Scientist: The starting design is a 68-residue minibinder: SIPPNMTFDDAILEIGAALGEMRLDRGESPEVAFRVYRSFIANFPGVEPQPSTEEEFVELIRRRRAAR

Its target is a retrotransposon gag domain-containing protein from Paspalum notatum var. saurae: MVNTRQGQTSGLGQQPQDAPPPPELATLVVQQAELIRMMAEERQGRGQRQEHHPRSITYQDFERLRPPVFTTCPEPLAADDWLRTIESKFTLIPELSKQEKARFAAQLLQGPAGAWYATFQNMQQQRHVITWGELRAAFWAHYILASLMEQKQREFRELKQGNRTVMQYVQTFIHLSQYAPGDVADEPSRAARLLQGFDPTLQTHLGVSTKALRTW

The predicted pose of the binder on its target:
């Protein structure tokens, strides 16, 4: 049973850180391992798939557990925290099918997350009933992967040679540029951005003025 | 002047030339400078050294210095 922020009702009305690793990192490793195990169970059809019961579990039964609403992802771990909380609530109703879990979780995706779910649902084949494994994987890819991509894009935009050797800087540039294809869409832009990030020592030896590669 | 169609491979060649020139500035031999240039370029499959000989490399550096 869980306390939800949403209310209500209205209308209706309606997871945003010596030898051992830091506690926050150890927690993430355990969370990731648990997610992988749950996905394997979904693929094999074990776990929460139970016999049909005479009476369906209703969303109202689930709502009594006060599951949290998800609207936006204000920080990289908020989506993971939400997933873990929802799954902890599912363990309290072992009768739920994979399809019922997906349907109930979808009710908690509201605002921008609701719009995302509507798009995800429309991409499915007609008459396909979404399972929790499918929804969870798509949600993870959208909210977790997007946050990591944005972080890598920022790292690229801030990249300078700094304490790196010339080779280390060039290889880091090539690696990070893959996350920001719009920033390096044409060869002259890619070349200019690479050359402008070098320390002054190398810059004084370039035969092409990096100053001239900027706007004048 | 600005080359409006400079490629990424052109930038790799520029970096290699600069590394080689820095060796010459430190008083190292043309052979060492050319080897540094070639060794850097070799890390980038598909980028062909231009110049490809030590004599051509030394001439390139001379031209770059004169153009400053």
């Amino acid at each position: 049973m869980v306390n939800t922020r949403q209310g209500q009702t209205s209308g209706l009305g309606q997871q945003p850180q010596d030898a051992p690793p830091p506690p926050e990192l150890a927690t993430l490793v355990v969370q990731q391992a648990e997610l992988i195990r749950m996905m394997a169970e979904e693929r094999q059809g074990r776990g929460q798939r139970q016999e049909h019961h005479p009476r369906s579990i209703t969303y109202q039964d689930f709502e009594r557990l006060r599951p949290p609403v998800f609207t936006t992802c204000p920080e990289p771990l908020a989506a993971d925290d939400w997933l873990r909380t929802i799954e902890s609530k599912f363990t309290l109703i072992p009768e739920l099918s994979k399809q019922e879990k997906a349907r109930f979780a979808a009710q908690l995706l509201q605002g921008p997350a609701g719009a995302w779910y509507a798009t995800f649902q429309n991409m499915q084949q007609q008459r396909h009933v979404i399972t929790w494994g499918e929804l969870r994987a798509a949600f993870w890819a959208h909210y977790i992967l997007a946050s990591l991509m944005e972080q890598k894009q920022r790292e690229f935009r801030e990249l300078k040679q700094g304490n790196r050797t010339v080779m280390q800087y060039v290889q880091t540039f090539i690696h990070l540029s893959q996350y920001a294809p719009g920033d390096v869409a044409d060869e002259p832009s890619r070349a200019a951005r690479l050359l402008q990030g070098f320390d002054p020592t190398l810059q004084t030896h370039l035969g092409v003025s990096t100053k001239a590669l900027r706007t004048w | 002047s600005i080359p409006p169609n400079m490629t990424f491979d052109d930038a790799i060649l520029e970096i290699g030339a600069a590394l080689g020139e820095m060796r010459l500035d430190r008083g190292e031999s043309p052979e060492v400078a050319f080897r540094v240039y070639r060794s850097f370029i070799a890390n980038f499959p598909g980028v062909e050294p231009q110049p490809s000989t030590e004599e051509e490399f030394v001439e390139l550096i001379r031209r770059r210095r004169a153009a400053r």

How does the binder sit?

Colleague: Its first helix lies along a largely hydrophobic target surface, from Phe173 and Ile174 past Leu194 and Phe198 to His205. Binder Phe40 and Phe44 cover target Met167, while binder Arg64 and Arg68 hydrogen-bond to the His205 backbone. All structures and binding outcomes here are computed, not measured.

Scientist: The first trial is I15M+A18S. Binder Ile15 rests on target Leu194, Leu195 and Phe198, and Ala18 on Leu202 and His205. Is this a stronger predicted binder than the start, our initial reference?

Colleague: No, weaker. It docks differently, with Met15 against target Val29, Leu145, Leu148 and Met149, and Ser18 hydrogen-bonding to Lys152. A flexible methionine and a polar serine may suit the original surface less well.

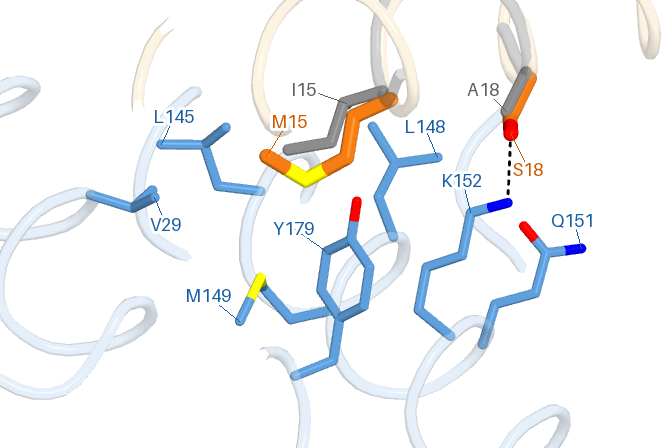
I15M+A18S near target Leu145, Met149 and Lys152, with the old binder laid onto the new pose, old side chains gray, new ones orange and target residues blue. In every panel, a dashed line is a polar contact in that particular model; the text goes by what most predictions agree on, which may be fewer bonds.

Scientist: In E14H+I15V, Ile15 changes along with Glu14, which hydrogen-bonds to the target's Gly207 backbone. Would this variant be expected to bind less well?

Colleague: No, better, and it becomes the reference. His14 hydrogen-bonds to the target's Leu206 backbone and touches Leu206, Ser209 and Leu213, while Val15 keeps only Phe198. The ring's broader packing may help, but neither mutation is tested alone.

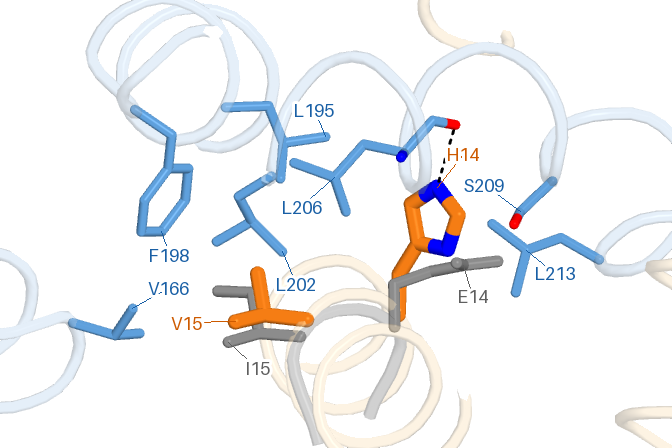
E14H+I15V beside target Phe198, Leu206, Ser209 and Leu213.

Scientist: A11N+H14M replaces that histidine and Ala11, which sits on target Ala191 and Leu195. Does it weaken predicted binding?

Colleague: Yes, greatly, and no reliable pose emerges. Asparagine may be too large and polar for that hydrophobic spot, and methionine's side chain cannot hydrogen-bond as histidine's can.

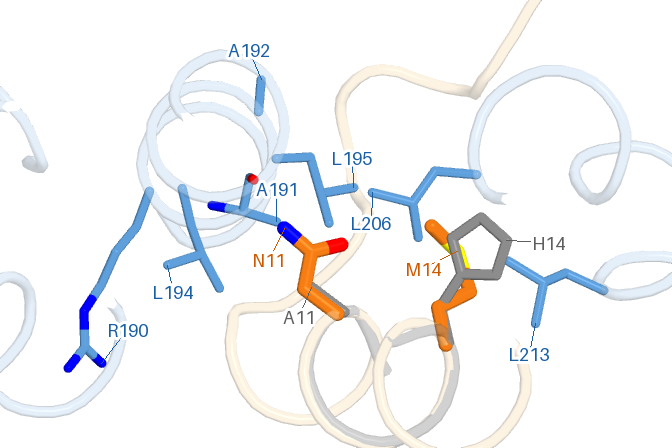
A11N+H14M laid onto the earlier pose, near target Ala191, Leu195 and Leu206.

Scientist: Consider M6P+N43E. Binder Met6, in a loop, now touches target Ala191, and Asn43, in the second helix, touches Met167. Is the variant predicted to bind more tightly?

Colleague: Yes, more tightly, so both mutations join the reference. Glu43 stays on Met167, and Pro6 meets target Trp216. As the pose shifts, His14 trades Ser209 for packing and a hydrogen bond with Trp216, Ala18 gains Leu206, and binder Ile2 leaves Ala192 and Leu195. Proline may stiffen the loop and pack well against tryptophan, though Glu43 could also contribute.

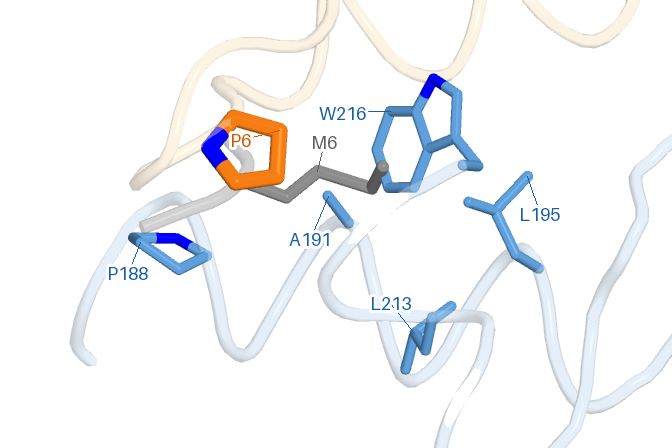
M6P near target Ala191, Leu195 and Trp216.

Scientist: Would V15W+M22H hurt predicted binding? Binder Val15 contacts target Phe198, and Met22 lies across Leu202 and His205.

Colleague: Yes, it is predicted to hurt badly, leaving no dependable pose. Tryptophan probably needs more room than this face of the helix offers, though His22 may share the blame.

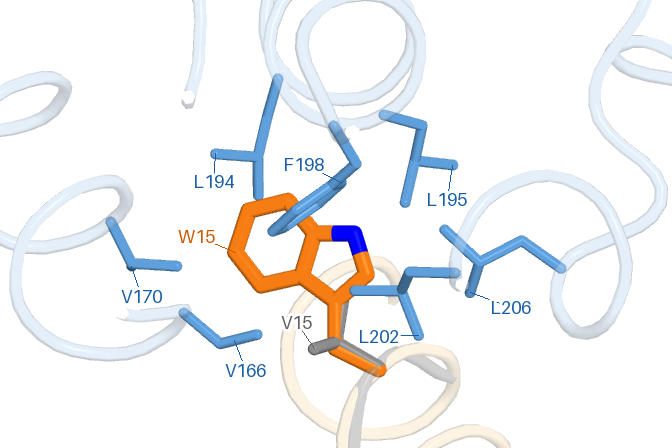
V15W laid onto the earlier pose, among target Leu194, Leu195 and Phe198.

Scientist: Next is T7V+F8M. Binder Thr7 grazes target Glu187 and Ala191. Phe8 nestles among Phe173, Ile174, Arg190 and Leu194, with a backbone hydrogen bond to Glu187. Is this a stronger predicted binder?

Colleague: No, far weaker. Val7 touches Glu187 and Pro188, but Met8 reaches only Arg190 and Ala191. The pose moves, and binder Ala11 loses Ala191 and Leu195. Methionine likely cannot fill the pocket as the aromatic ring does.

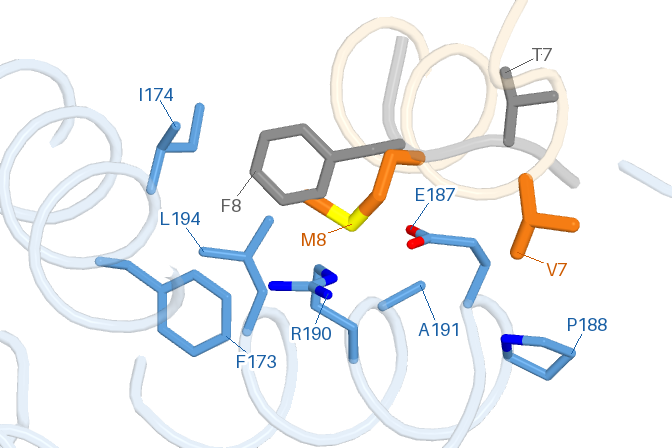
T7V+F8M near target Phe173, Ile174, Glu187 and Arg190.

Scientist: V15I+A18R changes Val15, on target Phe198, and Ala18, on His205 and Leu206. Would it be expected to bind less well?

Colleague: Yes, much less well. Ile15 regains Leu194 and Leu195, and Arg18 hydrogen-bonds to the Leu206 backbone. However, the binder shifts, its Glu21 and Asp25 lose His205, and His14 loses its bond to Trp216. The extra bulk may push the helix out of place.

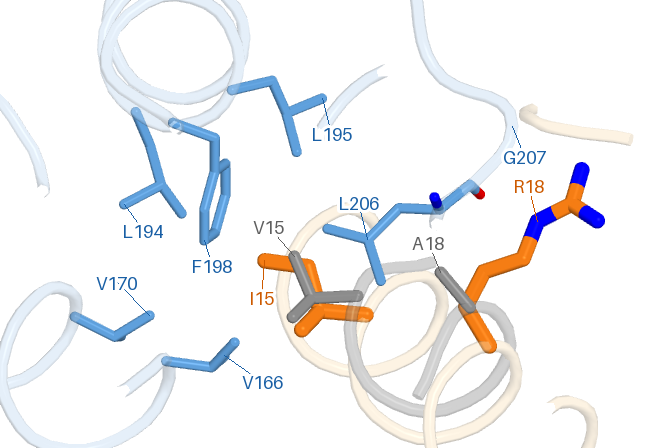
V15I+A18R beside target Leu194, Phe198 and Leu206.

Scientist: F8V+F44G alters Phe8 in its pocket and binder Phe44, which covers target Met167, Val170 and Ile174. Does predicted binding weaken?

Colleague: Yes, sharply, with no trustworthy pose. Removing both rings presumably strips away much of the hydrophobic packing.

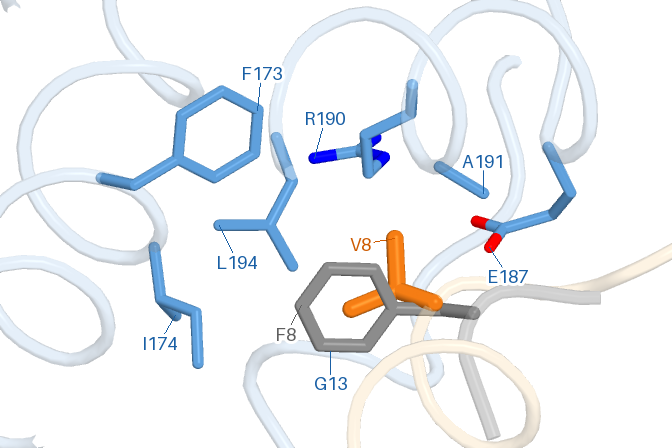
F8V near target Phe173, Ile174 and Leu194.

Scientist: In D25N+E43H, binder Asp25 starts out hydrogen-bonded to target His205, and Glu43 against Met167. Is the variant predicted to bind more tightly?

Colleague: No, far less tightly. Asn25 and His43 keep those same contacts, though His14 loses its bond to Trp216. Removing two negative charges might matter, but the contacts don't really explain the drop.

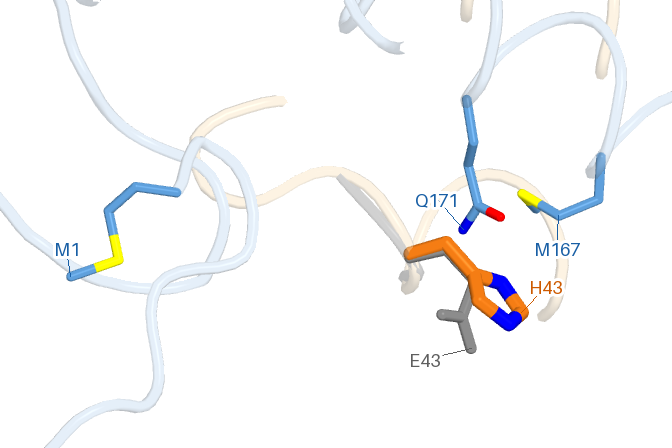
E43H beside target Met167 and Gln171.

Scientist: What about F8E+R68K, changing the pocket phenylalanine and the terminal arginine that bonds to the target's His205 backbone? Would that hurt?

Colleague: Yes, it is predicted to hurt severely, and no convincing pose forms. Burying a charge in Phe8's hydrophobic pocket seems a likelier cause than the conservative lysine swap.

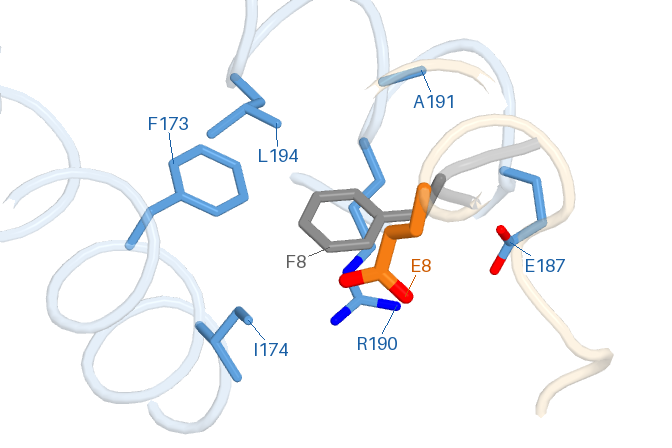
F8E laid onto the earlier pose, near target Phe173, Arg190 and Leu194.

Scientist: Take H14D+D25E. Binder His14 touches target Leu195 and both packs and hydrogen-bonds with Leu206 and Trp216, while Asp25 bonds to His205. Is this a stronger predicted binder?

Colleague: No, roughly equivalent, so the reference stays. In a shifted pose, Asp14 touches Leu206 and bonds to the Gly207 backbone. Glu25 keeps the His205 bond, and both it and binder Arg68 now pack there, perhaps offsetting the lost histidine contacts.

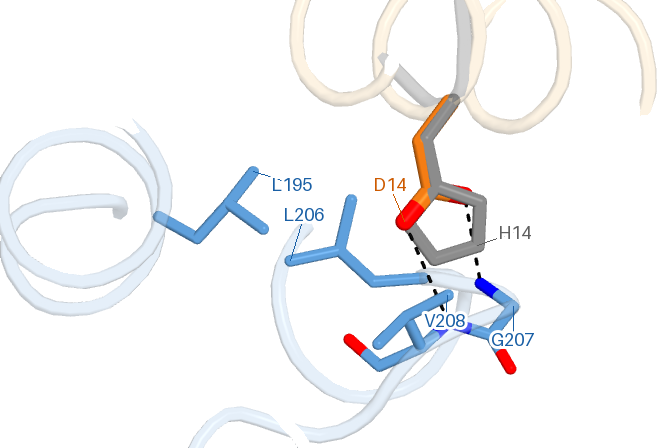
H14D near target Leu206 and Gly207, with the old binder laid onto the new pose.

Scientist: F40Y+R64Q changes binder Phe40, on target Val166 and Met167, and Arg64, bonded to the His205 backbone. Would it be expected to bind less well?

Colleague: Yes, far less well. Tyr40 keeps only Met167, and Gln64 makes no lasting contact. Binder Met22 also loses Leu202, and His14 its Trp216 bond. The hydroxyl may suit that hydrophobic patch poorly, and glutamine may be too short to reach the backbone.

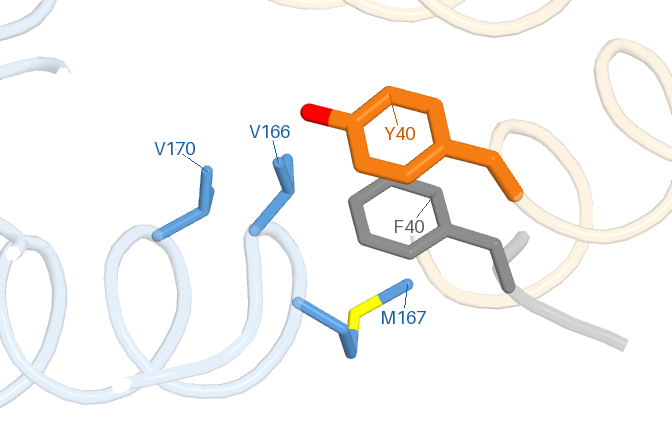
F40Y beside target Val166, Met167 and Val170.

Scientist: In R26A+Q50E, neither original binder residue steadily touches the target. Does predicted binding weaken?

Colleague: No, it is essentially unchanged, and the reference stands. Binder Pro6 picks up target Pro188, but both new residues stay off the interface, which probably explains the tolerance.

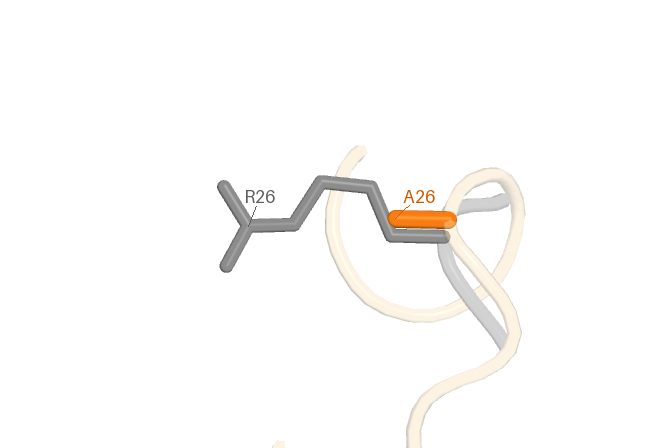
R26A, with no target residue close enough to be drawn.

Scientist: Now I12T+F44W. Binder Ile12 just brushes target Val170 and Leu194, and Phe44 spans Met167, Val170 and Ile174. Is the variant predicted to bind more tightly?

Colleague: No, much less tightly, and its placement is unreliable. Tryptophan may crowd the patch, or threonine may weaken the hydrophobic packing beside it.

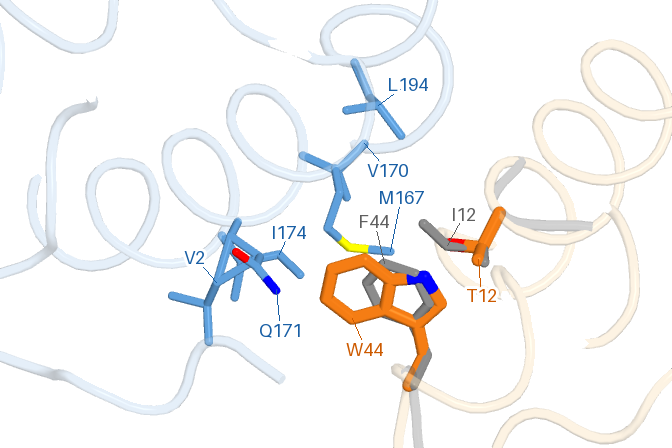
I12T+F44W laid onto the earlier pose, near target Met167, Val170 and Ile174.

Scientist: Would M22Q+D25I hurt? Binder Met22 lies on target Leu202 and His205, and Asp25 hydrogen-bonds to His205.

Colleague: No, the prediction shows no real effect, so the reference holds. Gln22 keeps that packing and bonds to the target's Thr201 backbone, while Ile25 only skims His205 and binder His14 loses Trp216. The new bond may compensate, and neither lost hydrogen bond appears essential.

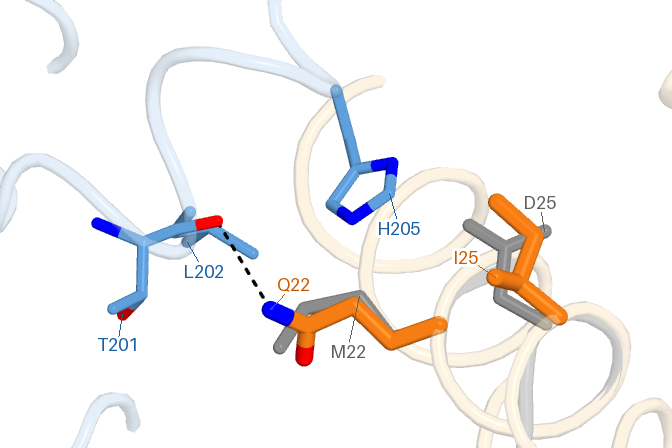
M22Q+D25I beside target Thr201, Leu202 and His205.

Scientist: Which design comes out best overall?

Colleague: The one carrying M6P+E14H+I15V+N43E, with a confidently modelled interface and far stronger predicted binding than the start: SIPPNPTFDDAILHVGAALGEMRLDRGESPEVAFRVYRSFIAEFPGVEPQPSTEEEFVELIRRRRAAR

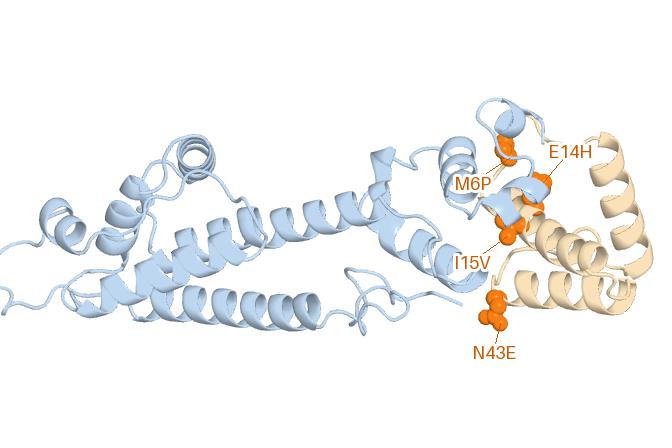
The final complex, with the target pale blue, the binder pale orange and side chains that differ from the start as orange spheres.

Scientist: So what does this target want from a binder?

Colleague: The predictions favor binder phenylalanines at 8, in the target's Phe173 and Leu194 pocket, and at 40 and 44, over Met167. They favor small, nonpolar side chains at 11, 15 and 18, where the helix lies close, and a hydrogen-bonding residue at 14 near the Leu206 and Gly207 backbone. They also favor Pro6 against Trp216 together with Glu43, and keeping the arginines that reach the His205 backbone.

Binder positions 22 and 25 accept some changes, and 26 and 50 look tolerant. The predictions argue against replacing the phenylalanines or putting bulky or polar residues at 11, 15 and 18. Every trial pairs two mutations, however, so each single-position preference remains an inference.